Engineer: What is the target?

Analyst: A nitrogen regulatory protein from Legionella, possibly a single domain of it. The site combines helices, strands and loops.

Engineer: The target sequence is: MQLAHVLNARTVCIDSTCQSRTAVLLKISQLISNSYPELDAQQLFDAYWRRENLGSTTIGQGVTIPHIRTGNISTAKACVLKLLNPIDFGAEDKQPVDLVIALVVPEDKIDEHLQLLRTIIKQFSDAPFREQCRHTASDEHLYKLLIGRSIGMELA

The starting minibinder, 88 residues long, is: QSIFEFFKRLANSKNAEIRQIARFFFSTFIDYAEFAEEDDDDDDDDDDDDGEEFVYDFFNELMKELKEMFSDFNDEEVFEFFDEFFNQ

The two are predicted to dock like this:
């Protein structure tokens, strides 16, 4: 399972307004809820907040992967937020976060969840790919980049 | 081997990236387990219930994914640890 398979164009956003970790978690919750109305924004935010309190979801180099589970869905959903104002998430490498890959996954699909996390970590550990994301000028360009990498559009 | 001791070893690795990934997945494991890890003094009892089996299934899948992920890191201590774990 790859990020492109769980992304929606409506959950990909370049943001200039978030000024705190809490604002980021609220933004991703709103974006997901707007695209998937069966997922309540307040419930998503509460779950993301609790997850952050268990330990950092950062993987370094300005990347964080907030991830939660719910019984209300049968397929994983993702949200990607690029922050024009980098935010301190307490990463061990002390780099502020500007790339947020948020996940909400079905409660009972452990292997899919772990495979998705591994795939995203590998993809965003690639410095050229991170720089491509950072150079996109619009939500649409960011979305196309994210789905092209995941579906093997390397032929281009 | 204790699940807690596994994460403790990785969190003390000389490699900062290994430590960071270990912390990421430790907190993910706690999110899945919720209660079992801190109170567990051992797991050598027979006939576990469904809840405990679920946690062991998660940990086994996680160990497979971590072995794959760290295979590119060229860390002899980590290699030795996973080799010992999977060859017992």
């Amino acid at each position: 399972m790859q990020l492109a398979h769980v992304l929606n164009a409506r959950t990909v956003c370049i943001d200039s307004t978030c000024q705190s970790r809490t604002a980021v978690l609220l933004k991703i919750s709103q974006l997901i809820s707007n695209s998937y109305p069966e997922l309540d924004a307040q419930q998503l935010f509460d779950a993301y907040w609790r997850r952050e309190n268990l330990g950092s979801t950062t993987i370094g180099q300005g990347v964080t992967i907030p991830h939660i589970r719910t019984g209300n869905i049968s397929t994983a959903k993702a949200c990607v937020l690029k922050l024009l104002n980098p935010i301190d998430f307490g990463a061990e490498d002390k780099q502020p976060v500007d790339l947020v890959i948020a996940l909400v996954v079905p409660e009972d699909k452990i292997d899919e969840h772990l495979q998705l996390l591994r795939t995203i970590i590998k993809q965003f550990s690639d410095a050229p790919f991170r720089e491509q994301c950072r150079h996109t000028a619009s939500d649409e360009h960011l979305y196309k980049l994210l789905i092209g990498r995941s579906i093997g559009m390397e032929l281009a | 081997q204790s699940i807690f001791e596994f994460f403790k070893r990785l969190a003390n690795s000389k490699n900062a990236e290994i430590r960071q990934i270990a912390r990421f997945f430790f907190s993910t494991f706690i999110d899945y387990a919720e209660f079992a890890e801190e109170d567990d003094d051992d797991d050598d009892d027979d006939d576990d219930d469904d809840g405990e089996e679920f946690v062991y299934d998660f940990f086994n899948e996680l160990m497979k994914e971590l072995k794959e992920m760290f295979s590119d890191f060229n860390d002899e201590e980590v290699f030795e640890f996973f080799d010992e774990f999977f060859n017992q």

Analyst: No binder here has been made or assayed; structures and binding effects alike are predictions. Binder helix 2 sets Phe24 against target Ile59, Ile65, Leu117 and Ile121, flanked by salt bridges to Glu92 and Arg69. Helix 3 lies along target Ile110, Leu114 and Arg118.

Engineer: Give me a call on p.Gln20Asp/p.Met69Ile: keep, cut, or indifferent?

Analyst: Keep; predicted binding improves. Gln20 touched target Ile59 and hydrogen-bonded to Gly60's backbone. Asp20 bonds to Thr58 and the Glu92 and Asp93 backbone, despite Asp93's like charge. Ile69 retains methionine's contacts with target Arg118 and Ile121. Either edit could be responsible, and both enter the parent sequence.

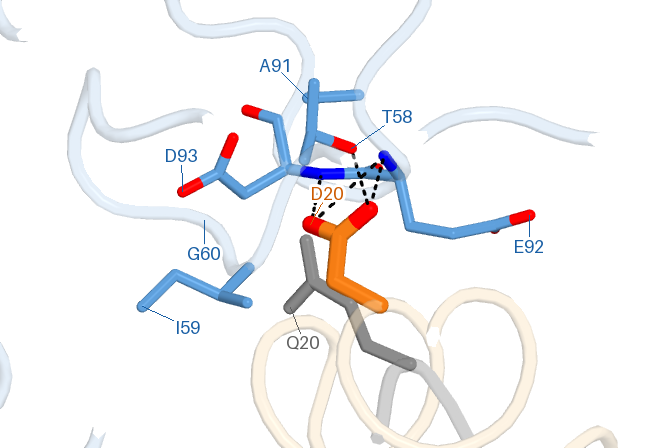
p.Gln20Asp, old side chain gray and new orange, with target residues including Thr58, Glu92 and Asp93 in blue. Only one of the repeated predictions is pictured each time, with dashes for its possible hydrogen bonds; the description keeps to bonds found in a majority of the models.

Engineer: Consider p.Phe54Tyr/p.Ile69Gln. Does it raise, lower, or preserve binding?

Analyst: Lowers it, in the model. Helix 3 residue 54 trades target Ile110 for Leu114, while Gln69 leaves Arg118 and Ile121 for the Lys122 and Asp126 backbone. Added polarity may displace the helix from its hydrophobic footing.

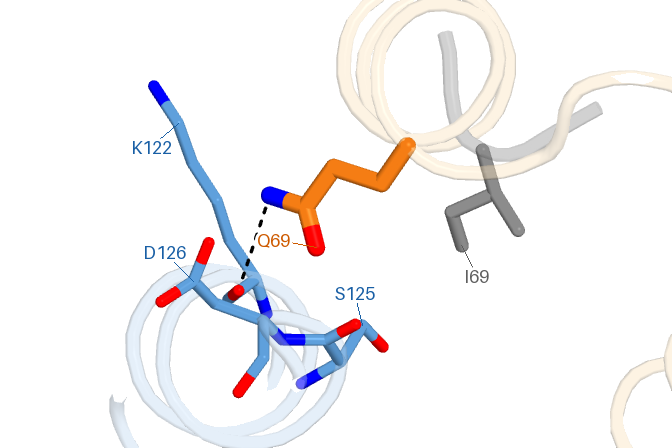
p.Ile69Gln with target Lys122, Ser125 and Asp126, the old binder overlaid on the new pose.

Engineer: Verdict on p.Glu84Asp?

Analyst: Predicted neutral. Neither acid makes lasting target contact from helix 4.

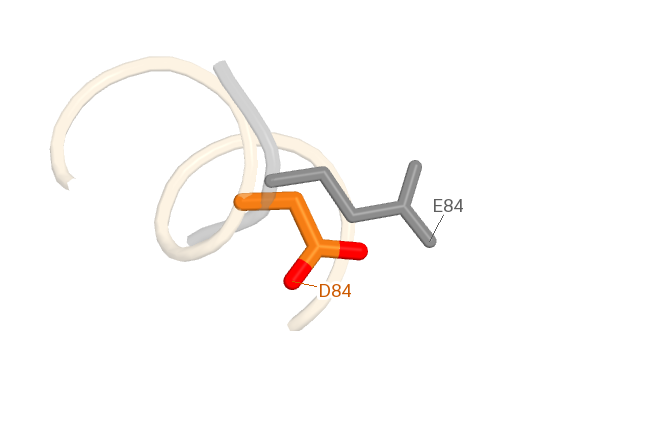
p.Glu84Asp, with no target residue near enough to draw.

Engineer: Your call on p.Asp43Lys?

Analyst: Indifferent; computed binding is flat. The charge reverses, but this loop position engages the target in neither form.

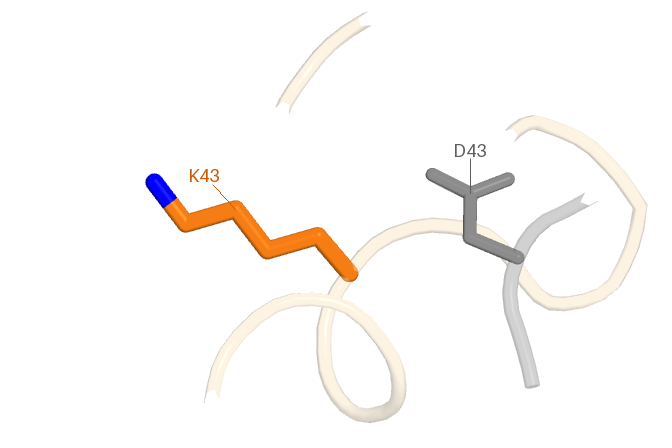
p.Asp43Lys, the old binder overlaid on the new pose, with no target residue nearby.

Engineer: What does p.Asp20Lys/p.Phe58Met/p.Ile69Asp do to binding?

Analyst: Lowers it sharply in the prediction, leaving no reliable complex to inspect. The edits remove Asp20's loop anchor, Phe58's ring against target Ile110 and Leu114, and Ile69's hydrophobic contact with Ile121. Any could matter.

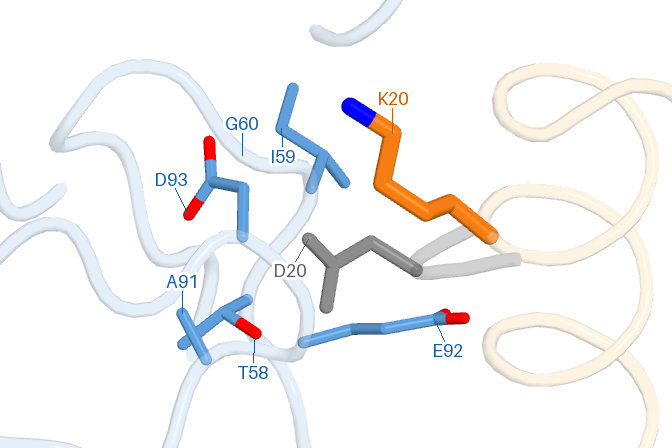
p.Asp20Lys with target Thr58, Ile59, Glu92 and Asp93.

Engineer: Verdict on p.Glu61Lys?

Analyst: Predicted beneficial. On helix 3, Glu61 sat near target Asp111, acid against acid. Lys61 forms a salt bridge there, so repulsion plausibly becomes attraction. It joins the parent sequence.

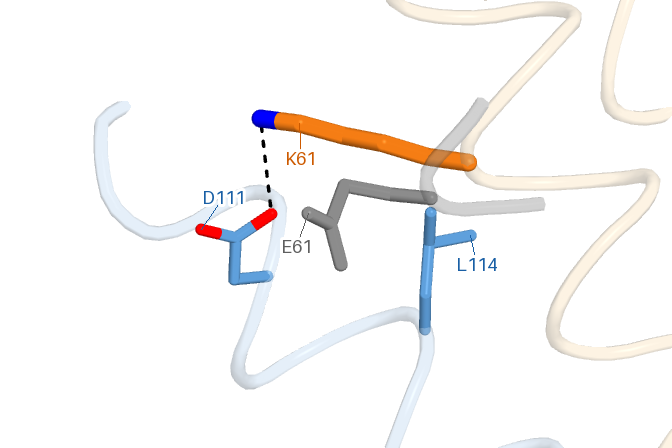
p.Glu61Lys with target Asp111 and Leu114.

Engineer: Keep, cut, or indifferent on p.Lys61Arg/p.Ser71Ala?

Analyst: Indifferent; modelled binding holds level, so the parent sequence stands. Arginine preserves the bridge to target Asp111, suggesting either base serves. Ala71, further along helix 3, loses only a glancing contact with target Lys122.

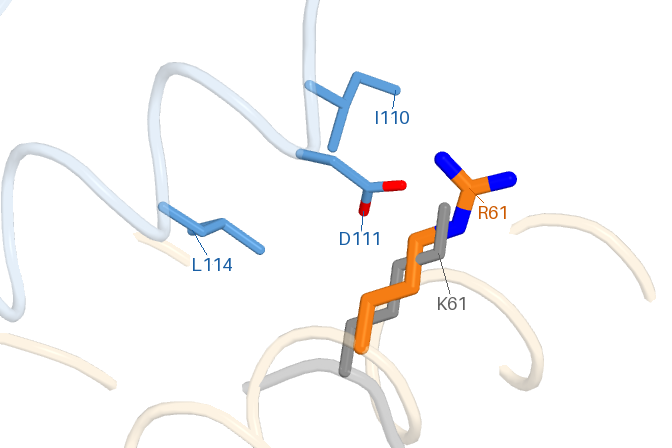
p.Lys61Arg with target Ile110, Asp111 and Leu114.

Engineer: Consider p.Asp20Tyr. Does binding rise, fall, or hold?

Analyst: It is predicted to fall. Tyrosine keeps the backbone bonds to target Glu92 and Asp93 and adds a bond to Asp93, while binder Phe35 loses target Arg69. The contacts give no clear explanation; the ring may be too bulky between these loops.

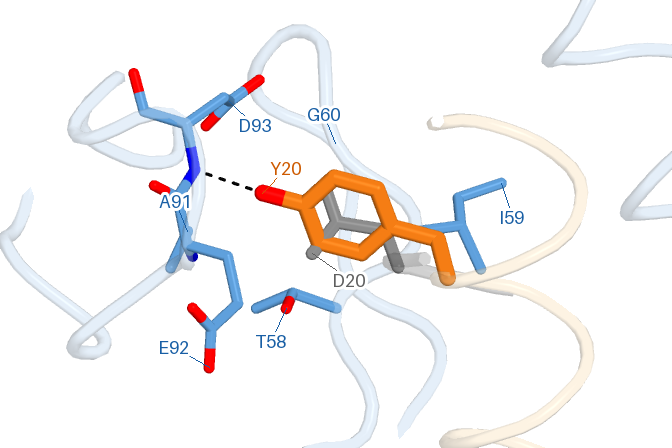
p.Asp20Tyr with target Ile59, Gly60, Glu92 and Asp93.

Engineer: Verdict on p.Ala16Ile/p.Phe24Tyr?

Analyst: Neutral, as computed. On helix 2, Ile16 extends alanine's contact with target Asp93 to Glu92. Tyr24 keeps the ring's neighbors and hydrogen-bonds to target Ile65's backbone. Burying a hydroxyl may cost what that bond earns.

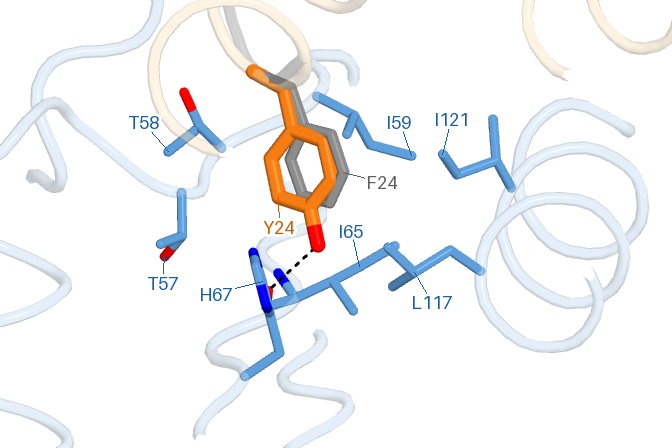
p.Phe24Tyr with target Ile59, Ile65, His67, Leu117 and Ile121.

Engineer: Give me a call on p.Arg23Lys/p.Asp31Arg.

Analyst: Cut; predicted binding worsens greatly, and the placement becomes uncertain. On helix 2, Arg23 bridged to target Glu92 and Asp31 to Arg69. Arg31 would put positive charge beside target Arg51 and Arg69, a likely problem, though the edits are not separated.

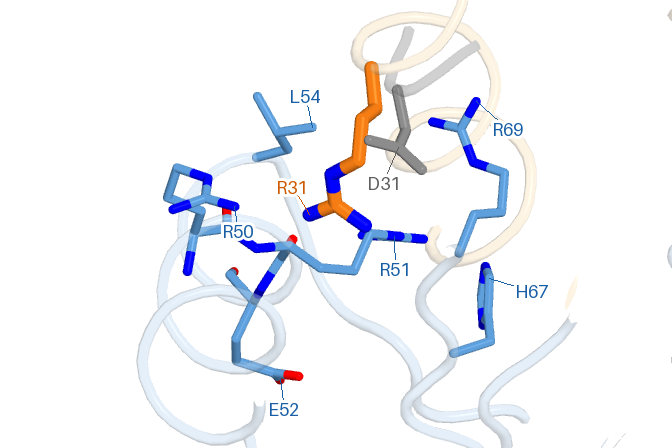
p.Asp31Arg, overlaid on the earlier design's pose, with target Arg51, Leu54 and Arg69.

Engineer: Does p.Asp20Asn raise, lower, or preserve binding?

Analyst: Preserves it, in the model. Asparagine sheds the like charge near target Asp93 and keeps the Glu92 backbone bond, but loses Asp93's backbone and Ala91. Compact, polar shape seems more important here than charge.

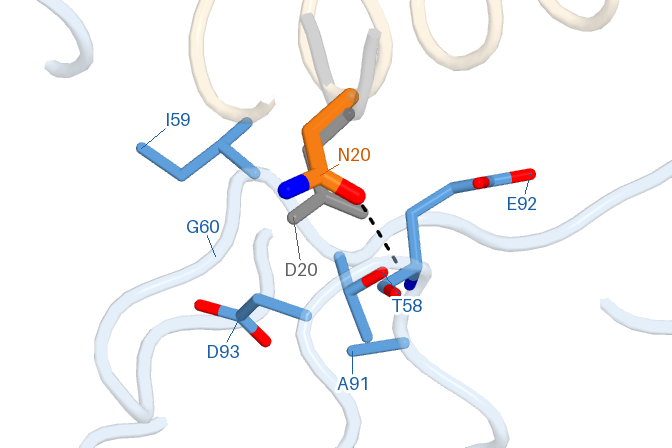
p.Asp20Asn with target Ile59, Ala91, Glu92 and Asp93.

Engineer: Verdict on p.Glu17Arg/p.Glu34Trp/p.Leu62Phe?

Analyst: Predicted detrimental. All three positions only grazed the target. On helix 2, Arg17 now reaches target Gln61 and Trp34 finds no stable partner; on helix 3, Phe62 rests against Leu114. These contacts do not explain the loss.

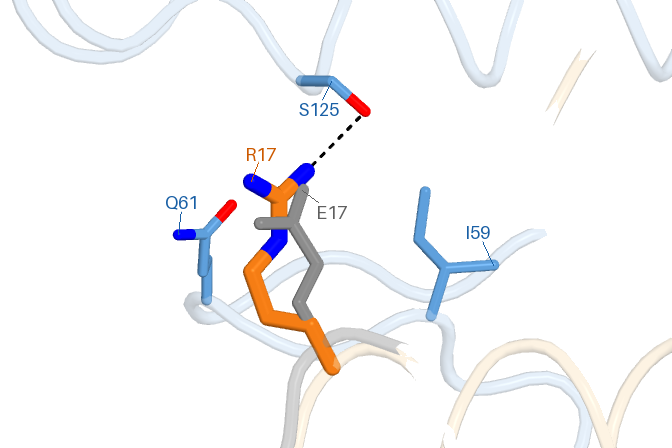
p.Glu17Arg with target Ile59, Gln61 and Ser125.

Engineer: Your call on p.Arg19Tyr?

Analyst: Cut; computed binding worsens. Tyrosine still touches target Glu92 from helix 2 but cannot form arginine's salt bridge, so the charge probably matters.

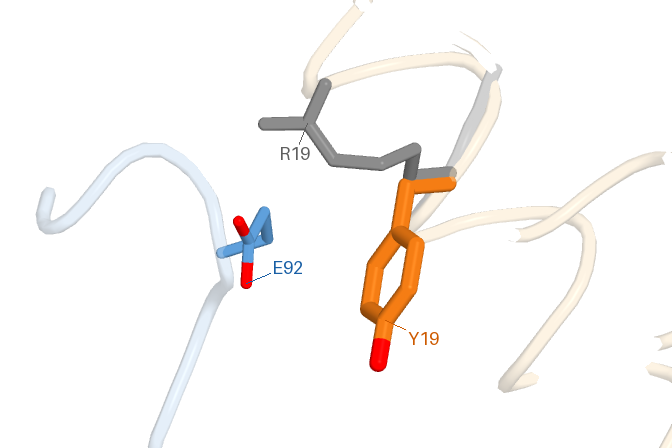
p.Arg19Tyr with target Glu92.

Engineer: Consider p.Glu65Gln/p.Glu68Asp. What happens to binding?

Analyst: It is expected to hold. Gln65 swaps a salt bridge with target Arg118 for a hydrogen bond, while Asp68 gains bridges to Arg118 and Lys122. The two helix 3 changes may offset each other.

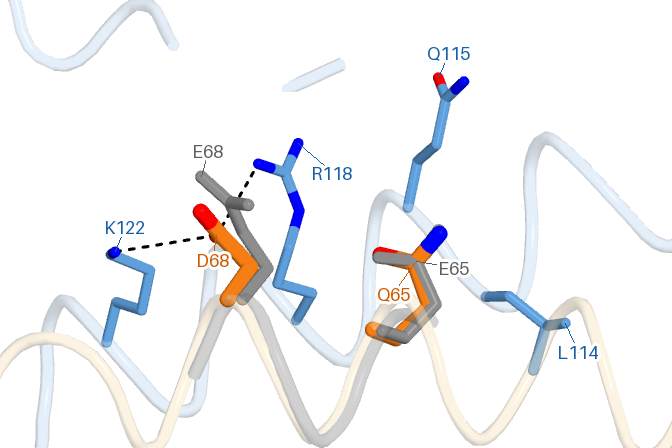
p.Glu65Gln/p.Glu68Asp with target Leu114, Gln115, Arg118 and Lys122.

Engineer: Verdict on p.Arg19Met/p.Phe35Tyr/p.Ile69Gln?

Analyst: Strongly detrimental in the prediction, with no trustworthy binding arrangement. Met19 cannot bridge to target Glu92, Tyr35 adds a hydroxyl to the helix 2 ring that lay against target Arg69, and Gln69 turns a hydrophobic contact polar. The first and third echo earlier losses, but none is isolated here.

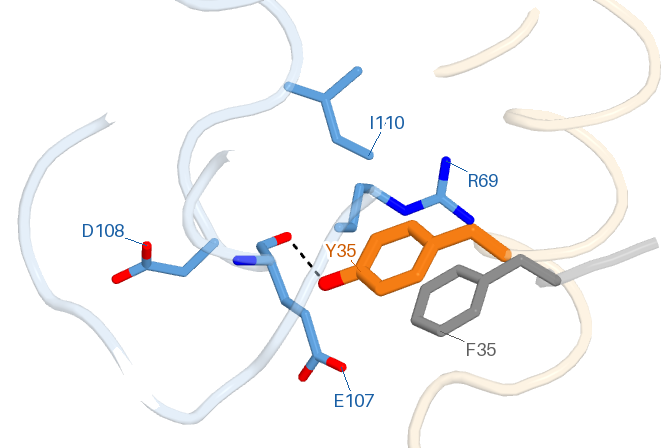
p.Phe35Tyr with target Arg69, Glu107, Asp108 and Ile110.

Engineer: Keep, cut, or indifferent on p.Ser27Gly/p.Leu62Val/p.Glu65Thr?

Analyst: Keep; predicted binding improves. On helix 2, Gly27 gives up serine's hydrogen bonds to target Arg51 and Ser56. Val62 still just brushes Leu114, and Thr65 touches Arg118 without the salt bridge. Meanwhile, binder Phe24 gains a backbone bond to Arg51, and Asp20 bonds to Gly60's backbone. Smaller side chains may let the helices settle better, though no single edit earns the credit. All three carry forward.

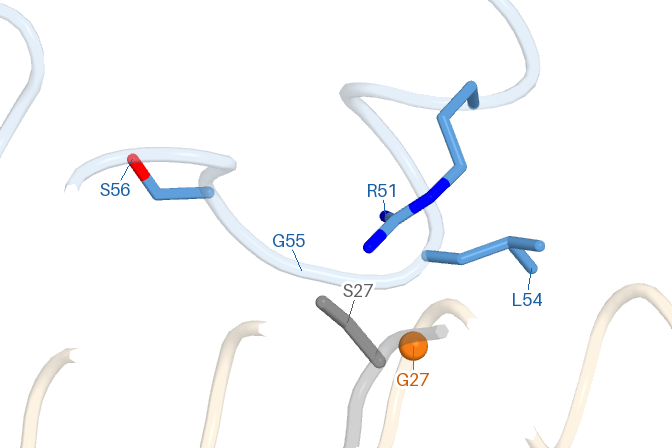
p.Ser27Gly with target Arg51, Leu54, Gly55 and Ser56.

Engineer: Which design comes out best?

Analyst: The one from that step, carrying p.Gln20Asp/p.Ser27Gly/p.Glu61Lys/p.Leu62Val/p.Glu65Thr/p.Met69Ile. It is predicted to bind far better than the start, with a confidently modelled interface.

Its sequence is: QSIFEFFKRLANSKNAEIRDIARFFFGTFIDYAEFAEEDDDDDDDDDDDDGEEFVYDFFNKVMKTLKEIFSDFNDEEVFEFFDEFFNQ

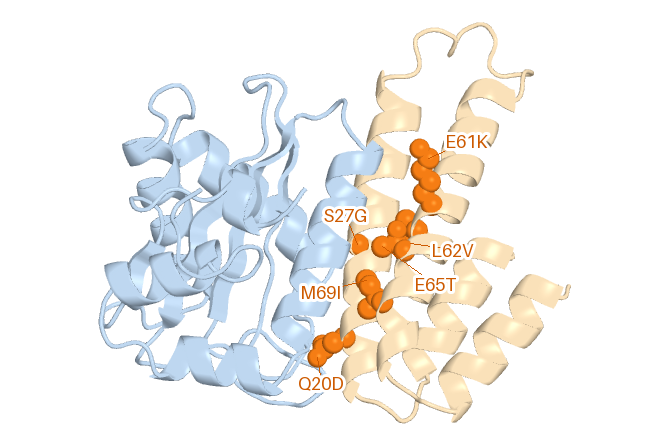
The final complex, target pale blue and binder pale orange, with side chains that differ from the start as orange spheres.

Engineer: What does this target want from a binder?

Analyst: The predictions favor a hydrophobic center: binder Phe24 and Phe25 against target Leu117 and Ile121, Phe54 and Phe58 against Ile110, and Ile69 against Ile121. Binder Thr28 and Tyr32 hydrogen-bond to target His67 and His113, though neither was varied.

Around that center, they favor complementary charges: binder Arg19 and Arg23 for target Glu92, Asp31 for Arg69, a base at 61 for Asp111, and an acid at 68 for Arg118. Binder position 20 suits compact, polar aspartate or asparagine, and smaller residues at 27, 62 and 65 help as a group.

The predictions argue against tyrosine at binder position 20, losing the charge at 19, and an acid at 61. Arginine at 31 and polar residues at 69 also look unfavorable, though they appear only alongside other edits.